The starting design is a helical minibinder of 78 residues, set against a phage tail assembly chaperone from Deinococcus. All the structures and binding effects described here are computed, and none has been measured.

Target: MTAKKKYTWQEVTNEPRGQFRVGDREFNDQDFTRRERADLYKALPGDPPLEELLLAILNARKIDPLHKDVDQEWLDANLSDKAVMRVLERVAPLIGLKLTTNEQAAESS

Starting design: HAEELERLAKEAIRLARRVGNPEKVFQLRFLLQVIRIAAEELPAGEAEAIMRNLEDIIERLFRELEEEERRRRRRRSN

Co-folded model of the target and the binder:
């Protein structure tokens, strides 16, 4: 009945906002702090390809500190066309962007 | 239309660097690469939908950067 109150407080306070998986790795989708954004900018020279941008974002959001950084070889092994766009949609909010595709939120599957 | 959006994003990146806004530089570089992937990998219908979304975002960022440039010029002038 009044489920809207009780567990919302605890879940917001004690949990990350969400997680997503790419291949065999899990990442969190917490917004970047201003410091983290500044660090990403410094690490990315010139006009880097998407893979460098994506790797920098993903490595900043690893859930398991025991895993080594993901790299280009891992991207090549784990990304398909659809996975690329889904990953881009998932990470864009972390850097303050919303990407919208033809697929709406009404699509549950 | 992808070529037009790439040009707009690159112009916006130059402006973002000129005003010293590294957050928007990063956002625009990300969007530039999304344009390239969408043009190459998505079916035409999905590509059109995301291109309209990207155009709206890039135009908004560009206007914000123009406002930032004006505010920073006023403060530096005095």
């Amino acid at each position: 009945m009044t489920a809207k109150k009780k567990y919302t407080w605890q879940e917001v306070t004690n949990e990350p906002r969400g997680q997503f998986r790419v291949g065999d790795r899990e990442f969190n989708d917490q917004d970047f702090t201003r410091r983290e954004r500044a660090d990403l900018y410094k690490a990315l020279p010139g006009d880097p390809p998407l893979e460098e941008l994506l790797l920098a974002i993903l490595n900043a959001r690893k859930i398991d500190p025991l895993h080594k950084d993901v790299d280009q070889e891992w991207l090549d092994a784990n990304l398909s066309d659809k996975a690329v766009m889904r990953v881009l949609e998932r990470v864009a909010p972390l850097i303050g962007l919303k990407l919208t595709t033809n697929e709406q939120a009404a699509e549950s599957s | 239309h992808a070529e037009e959006l790439e040009r707009l994003a690159k112009e916006a990146i130059r402006l973002a660097r000129r005003v010293g806004n590294p957050e928007k530089v990063f956002q625009l570089r990300f969007l530039l690469q999304v344009i390239r992937i969408a043009a190459e990998e998505l079916p035409a219908g999905e590509a059109e939908a995301i291109m309209r979304n990207l155009e709206d975002i890039i135009e908004r960022l560009f206007r914000e950067l123009e406002e930032e440039e004006r505010r920073r010029r006023r403060r530096r002038s005095n």

The binder lays its second helix along a largely hydrophobic, helical face of the target. Binder Phe26 sits among target Leu40, Leu44, Leu53 and Ile95, and one turn along, binder Phe30 meets target Ile57, Leu88, Val91, Ala92, Ile95 and Leu97. Binder Gln27, Arg29 and Gln33 hydrogen-bond to the target's backbone, as does Asn53 from the third helix. Each step below makes substitutions in the best design so far, which serves as the reference.

## Step 1: positions 30 and 41

Following Phe30Leu + Glu41Asp, predicted affinity decreases relative to the starting design. The variant cannot be placed reliably on the target, so there are no new contacts to read. Leucine may underfill the site of the phenyl ring, while aspartate keeps a negative charge that lay near target Asp81, but the two effects cannot be separated.

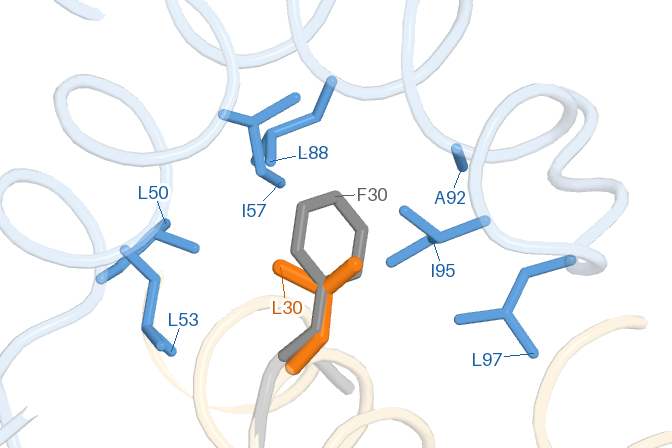
Phe30Leu near target Ile57, Leu88 and Ile95, with the old side chain gray, the new one orange and target residues blue. In every panel, a dashed line is a polar contact in that particular model; only those that persist from model to model count as bonds in the text.

## Step 2: position 33

Given Gln33Leu, the model expects greatly improved binding. The glutamine touched target Leu50 and Leu53 and hydrogen-bonded to the Pro48 backbone. Leucine gives up that bond and lies against target Leu50, Glu51 and Leu88, surroundings that probably suit a nonpolar side chain better. Binder Arg29 now bonds to the Pro48 backbone instead, and both it and binder Arg17 form salt bridges with target Asp47. This becomes the reference.

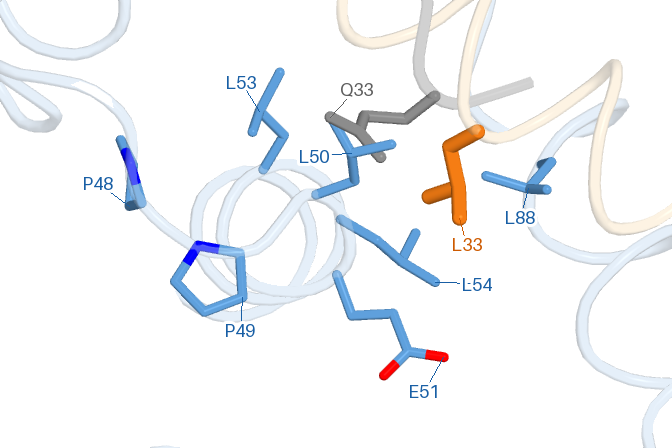
Gln33Leu with target Pro48, Leu50, Glu51 and Leu88.

## Step 3: positions 25, 50 and 53

With Val25Asn + Ile50Leu + Asn53Gln, modelled binding is essentially unaffected. Binder Leu50 reaches target Met85, and the longer Gln53 adds a hydrogen bond to the target's Thr100 backbone, while position 25 makes no lasting contact. Binder Val34 loses target Leu99, which may offset the gains. The reference stays.

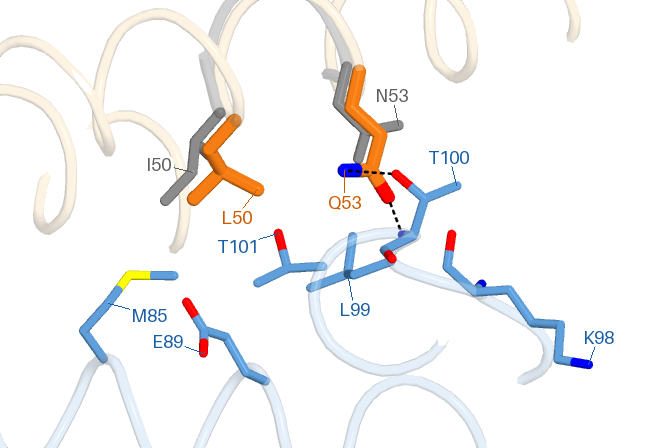
Asn53Gln and Ile50Leu with target Met85, Leu99 and Thr100.

## Step 4: positions 22 and 37

Under Pro22Met + Ile37Phe, predicted binding goes down. Methionine only grazes target Tyr41, as proline did. Phenylalanine keeps the isoleucine's contacts with target Val84 and Met85 and extends to Asp81. A bulky ring may fit this edge poorly, though the contacts show no clear cause, and neither substitution is kept.

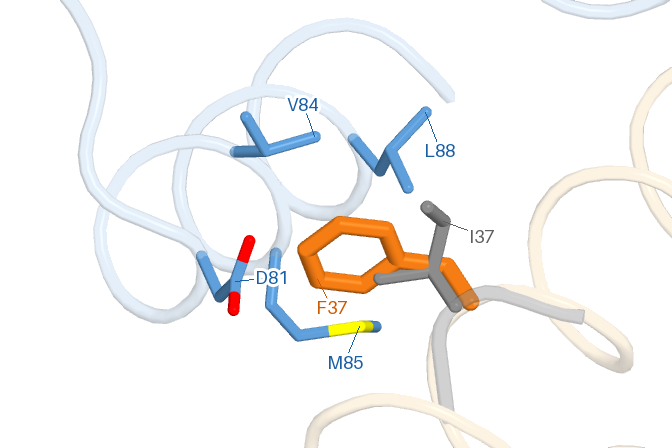
Ile37Phe with target Asp81, Val84 and Met85.

## Step 5: positions 26, 38 and 50

For Phe26Met + Ala38Val + Ile50Val, the computed call is worse. Methionine holds target Leu40, Leu53 and Ile95 but loses Tyr41, Leu44 and Ile57, suggesting that a slender chain cannot fill the ring's pocket. Binder Val38 and Val50 pick up target Met85 and Thr101 respectively, without rescuing the set.

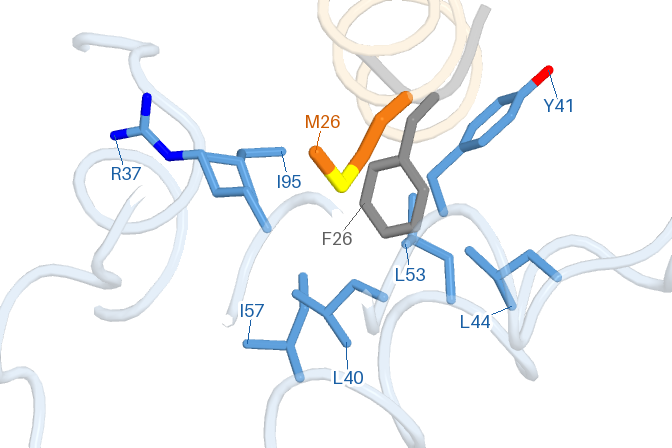
Phe26Met among target Leu40, Tyr41, Leu44, Leu53, Ile57 and Ile95.

## Step 6: positions 26 and 42

Following Phe26Glu + Leu42Trp, predicted affinity falls steeply. Glutamate retains only target Tyr41 from the phenylalanine's pocket, whereas tryptophan rests on target Met85 just as leucine did. The likelier culprit is position 26, since a carboxylate is costly to bury among aliphatic side chains.

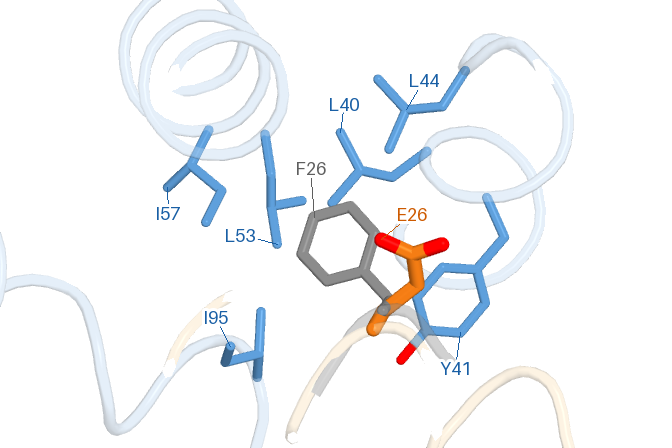
Phe26Glu with target Leu40, Tyr41, Leu53 and Ile95.

## Step 7: positions 32 and 37

Given Leu32Gln + Ile37Met, the model expects binding to be about unaltered. Glutamine still lies against target Leu50. Methionine keeps target Val84 and trades Met85 for Asp81 and Leu88, so a flexible nonpolar chain seems acceptable here. The reference is unchanged.

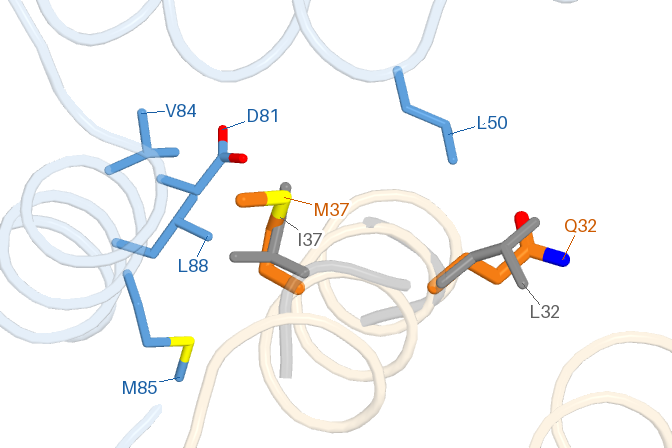
Ile37Met and Leu32Gln with target Leu50, Asp81, Val84 and Leu88.

## Step 8: positions 33 and 41

As for Leu33Tyr + Glu41Lys, predicted binding holds about level. Tyrosine preserves the leucine's contacts and adds target Leu54, so there appears to be room for a ring. Lysine removes the like-charge pairing with target Asp81 but forms no salt bridge to it. Neither is carried forward.

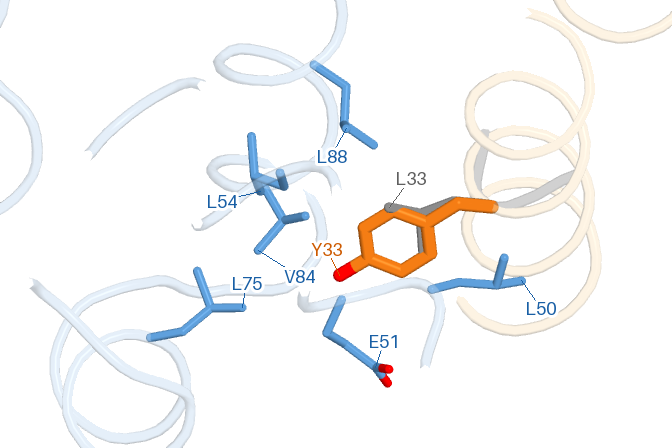
Leu33Tyr with target Leu50, Glu51, Leu54 and Leu88.

## Step 9: positions 29, 41 and 53

With Arg29Asn + Glu41Ala + Asn53Gln, modelled binding goes up. Asn29 gives up the arginine's salt bridge to target Asp47 and its backbone hydrogen bond, settling against target Pro48, Leu50 and Leu53. Ala41 removes an acid from beside target Asp81, although binder Glu40 now lies close to it. Gln53 hydrogen-bonds to target Thr100, including its backbone. Any of these could contribute, and all three enter the reference.

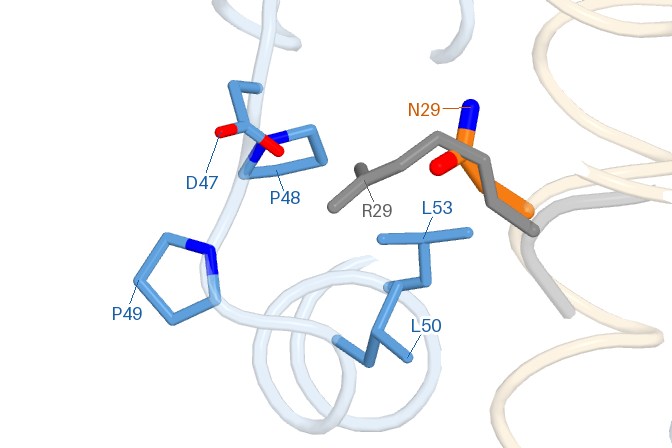
Arg29Asn with target Asp47, Pro48, Leu50 and Leu53.

## Step 10: position 27

For Gln27Trp, the predicted verdict is far worse. Tryptophan keeps the hydrogen bond to the target's Ile95 backbone and the contact with Leu97, and also leans on Ile95. The only loss is between binder Ala41 and target Lys82, so the contacts do not explain the size of the drop. The indole may simply be too bulky here.

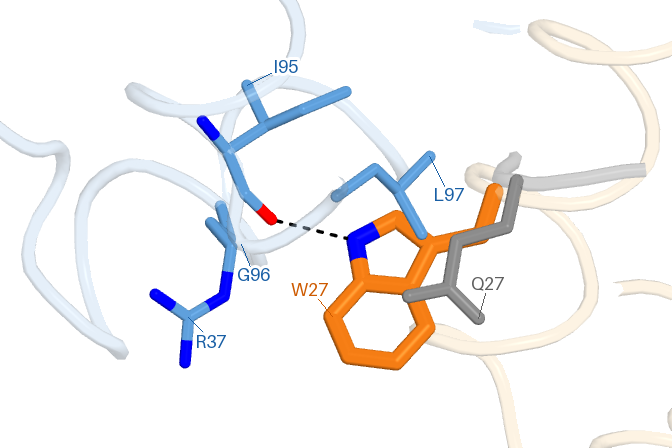
Gln27Trp with target Ile95, Gly96 and Leu97.

## Step 11: positions 30, 31 and 33

After Phe30Tyr + Leu31Ala + Leu33Asn, predicted affinity decreases sharply, and the model finds no dependable binding mode. Tyrosine brings a hydroxyl to a nonpolar pocket, alanine removes the side chain that met target Leu97, and asparagine puts an amide where leucine met target Leu50 and Leu88. Each plausibly weakens the hydrophobic core of the interface.

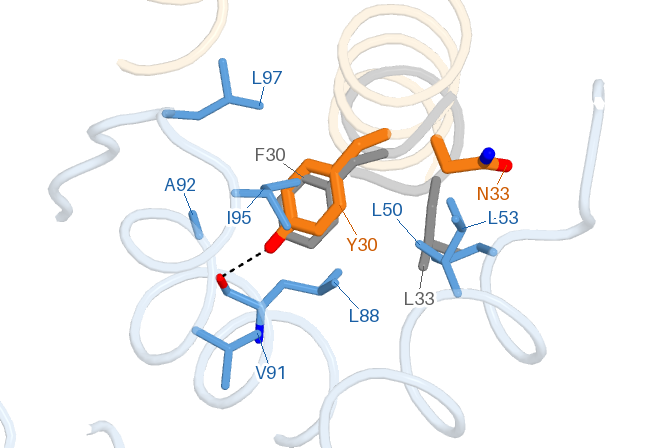
Phe30Tyr and Leu33Asn with target Leu50, Leu88, Ala92 and Ile95.

## Step 12: positions 17 and 26

Given Arg17Tyr + Phe26Tyr, the model expects little change in binding. Tyr26 keeps all the phenylalanine's contacts, and its hydroxyl finds a partner in the target's Leu53 backbone, which probably makes burial tolerable. Tyr17 loses the arginine's hydrogen bond to target Gly46 and only brushes that loop. The reference stands.

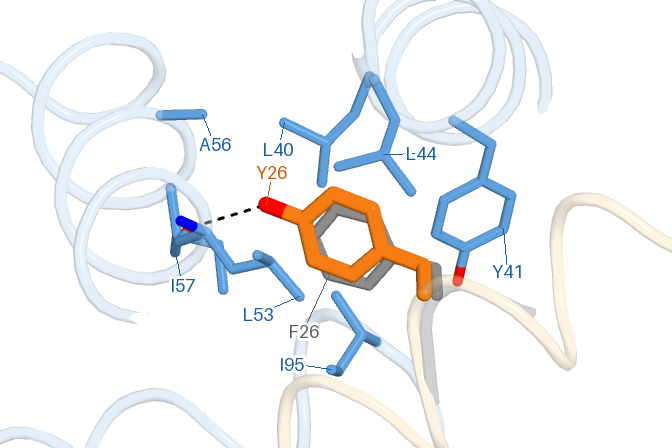
Phe26Tyr among target Leu40, Tyr41, Leu53, Ile57 and Ile95.

## Step 13: positions 42, 46 and 52

On Leu42Ile + Glu46Asp + Arg52Lys, computed binding is largely unaffected. These are conservative changes at the periphery: Ile42 loosens the contact with target Met85, Asp46 loses a glancing touch with target Ala106, and position 52 has no stable partner either way. None is retained.

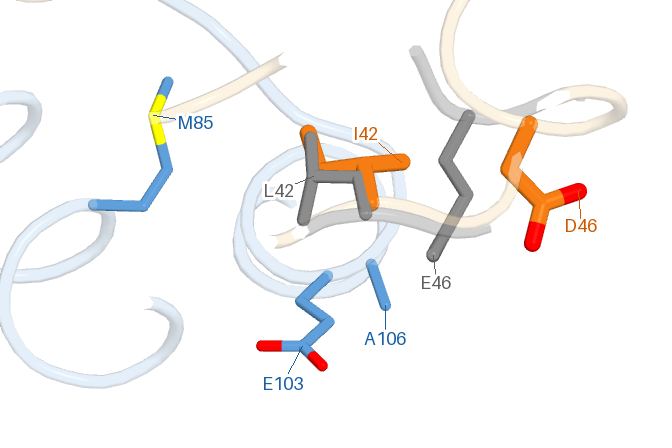
Glu46Asp and Leu42Ile with target Met85, Glu103 and Ala106.

## Step 14: positions 25 and 50

With Val25Asn + Ile50Leu, predicted binding rises. Asn25 just brushes target Leu44, and binder Leu50 meets target Met85 as the isoleucine did, so the contacts offer little explanation. The same pair showed no benefit alongside Asn53Gln in step 3, before positions 29 and 41 changed, which suggests that its effect depends on the background. Both join the reference.

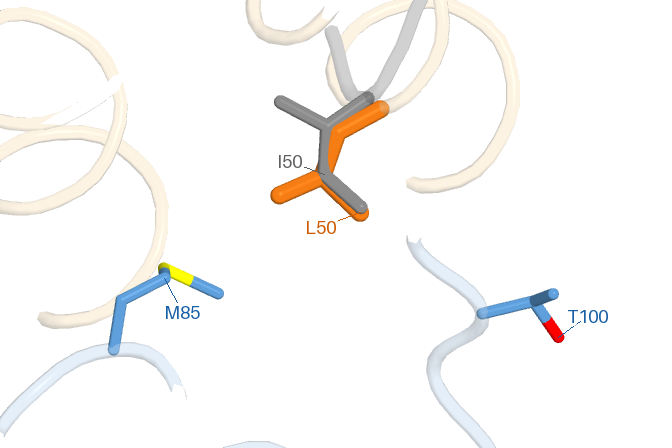
Ile50Leu with target Met85 and Thr100.

## Step 15: positions 27, 33 and 38

The model's call on Gln27Ser + Leu33Ile + Ala38Phe is much worse, with no trustworthy placement of the binder. Serine may be too short to reach the target's Ile95 backbone, β-branched isoleucine may fit differently against target Leu50, and phenylalanine could crowd target Met85. The blame cannot be apportioned.

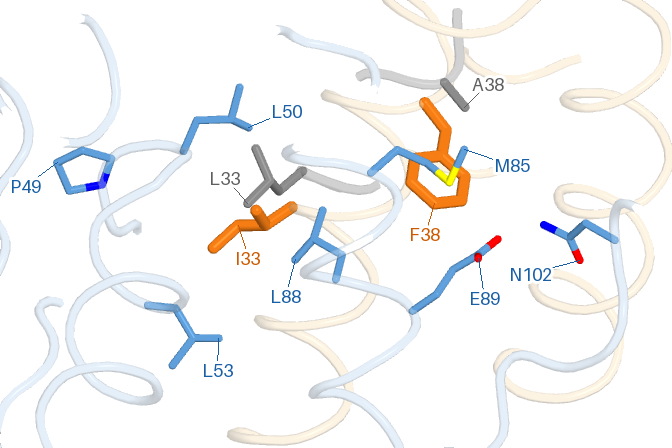
Leu33Ile and Ala38Phe with target Leu50, Met85 and Leu88.

## Step 16: positions 32 and 33

Following Leu32Arg + Leu33His, predicted affinity drops a long way. Histidine hydrogen-bonds to the backbone of target Pro48 and Leu50 but leaves Leu88, much like the original glutamine. Binder Arg32, Asn29 and Arg36 all lose target Leu50, and binder Ile37 loses target Val84. New polar links to target Gly46 and Asp47 apparently cannot replace that nonpolar contact.

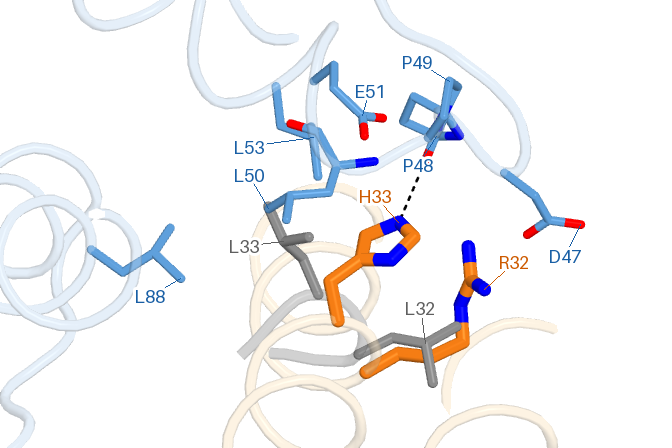
Leu33His and Leu32Arg with target Asp47, Pro48, Leu50 and Leu88.

## Step 17: position 75

Given Arg75Ala, expected binding is about the same. The residue lies near the binder's C-terminus, where neither side chain engages the target steadily, and the arginine stays.

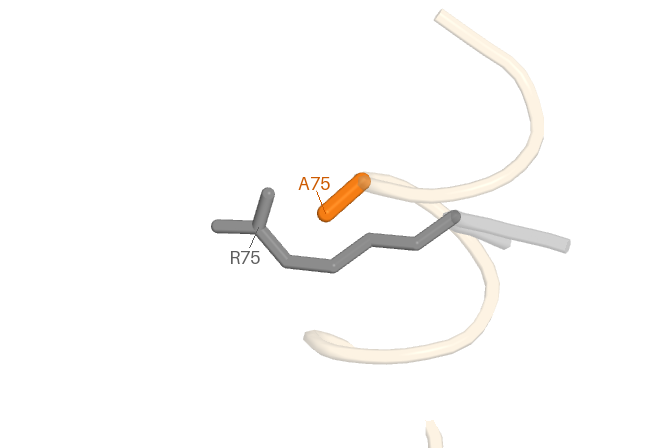
Arg75Ala, with no target residue close enough to be drawn.

## Step 18: position 30

With Phe30Val, modelled binding suffers. Valine touches target Leu53, Ile95 and Leu97 but no longer reaches Ile57, Leu88, Val91 or Ala92, and binder Ile37 and Leu42 also lose contacts. Because this substitution comes alone, it gives direct support to the idea that the pocket needs bulk as well as hydrophobicity.

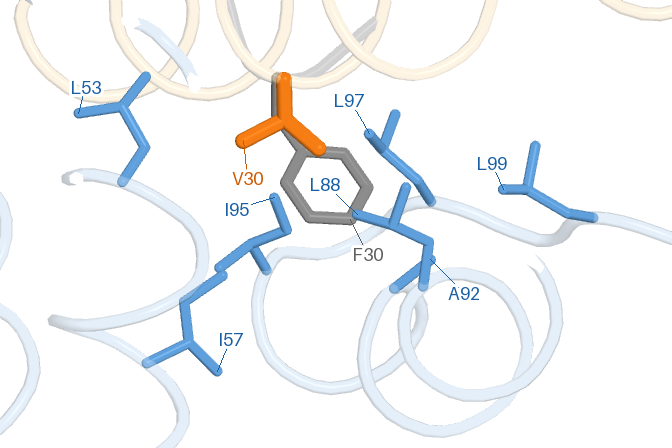
Phe30Val with target Ile57, Leu88, Ala92, Ile95 and Leu97.

## Step 19: positions 22, 26 and 36

Under Pro22Thr + Phe26Arg + Arg36Glu, predicted binding goes down. Arg26 hydrogen-bonds to the backbone of target Tyr41 and the Leu44–Gly46 loop but abandons Leu40, Leu53, Ile57 and Ile95. Binder Thr22 meets target Tyr41, and Glu36 keeps target Leu50. The vacated pocket is the probable cost, and the set is discarded.

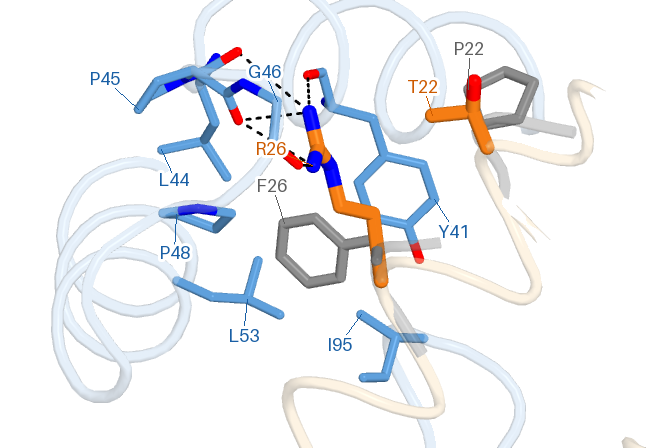
Phe26Arg and Pro22Thr with target Tyr41, Leu44, Gly46 and Ile95.

## The final design and what the target favors

The best design is the one from step 14, carrying Val25Asn + Arg29Asn + Gln33Leu + Glu41Ala + Ile50Leu + Asn53Gln. Its interface is modelled with confidence, and it is predicted to bind far better than the start.

Final design: HAEELERLAKEAIRLARRVGNPEKNFQLNFLLLVIRIAAEALPAGEAEALMRQLEDIIERLFRELEEEERRRRRRRSN

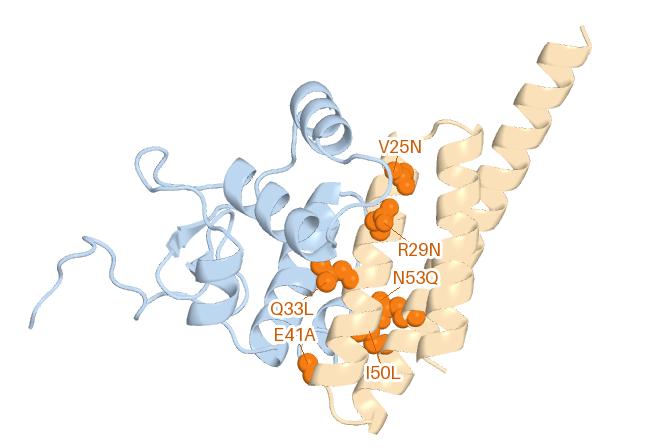
The final complex, with the target pale blue, the binder pale orange and side chains that differ from the start as orange spheres.

The predictions favor a nonpolar stripe along the binder's second helix, carried by positions 26, 30 and 33. Position 26 prefers an aromatic ring, phenylalanine or tyrosine, between target Leu40, Leu53 and Ile95. Position 30 does best with phenylalanine, reaching target Ile57, Leu88 and Ala92. Position 33 favors leucine against target Leu50 and Leu88, with tyrosine apparently tolerated.

Around that stripe, the preferred design has Gln27 bonding to the target's Ile95 backbone, a medium-sized nonpolar residue at 37, and Leu50 against target Met85. Binder Asn29, Ala41 and Gln53 are favored as a group, as are Asn25 and Leu50, without individual credit.

The predictions argue against charge at 26, smaller side chains at 26 or 30, small polar residues or histidine at 33, and tryptophan at 27. Extra hydrogen bonds at the rim are not expected to make up for lost hydrophobic contact at the center.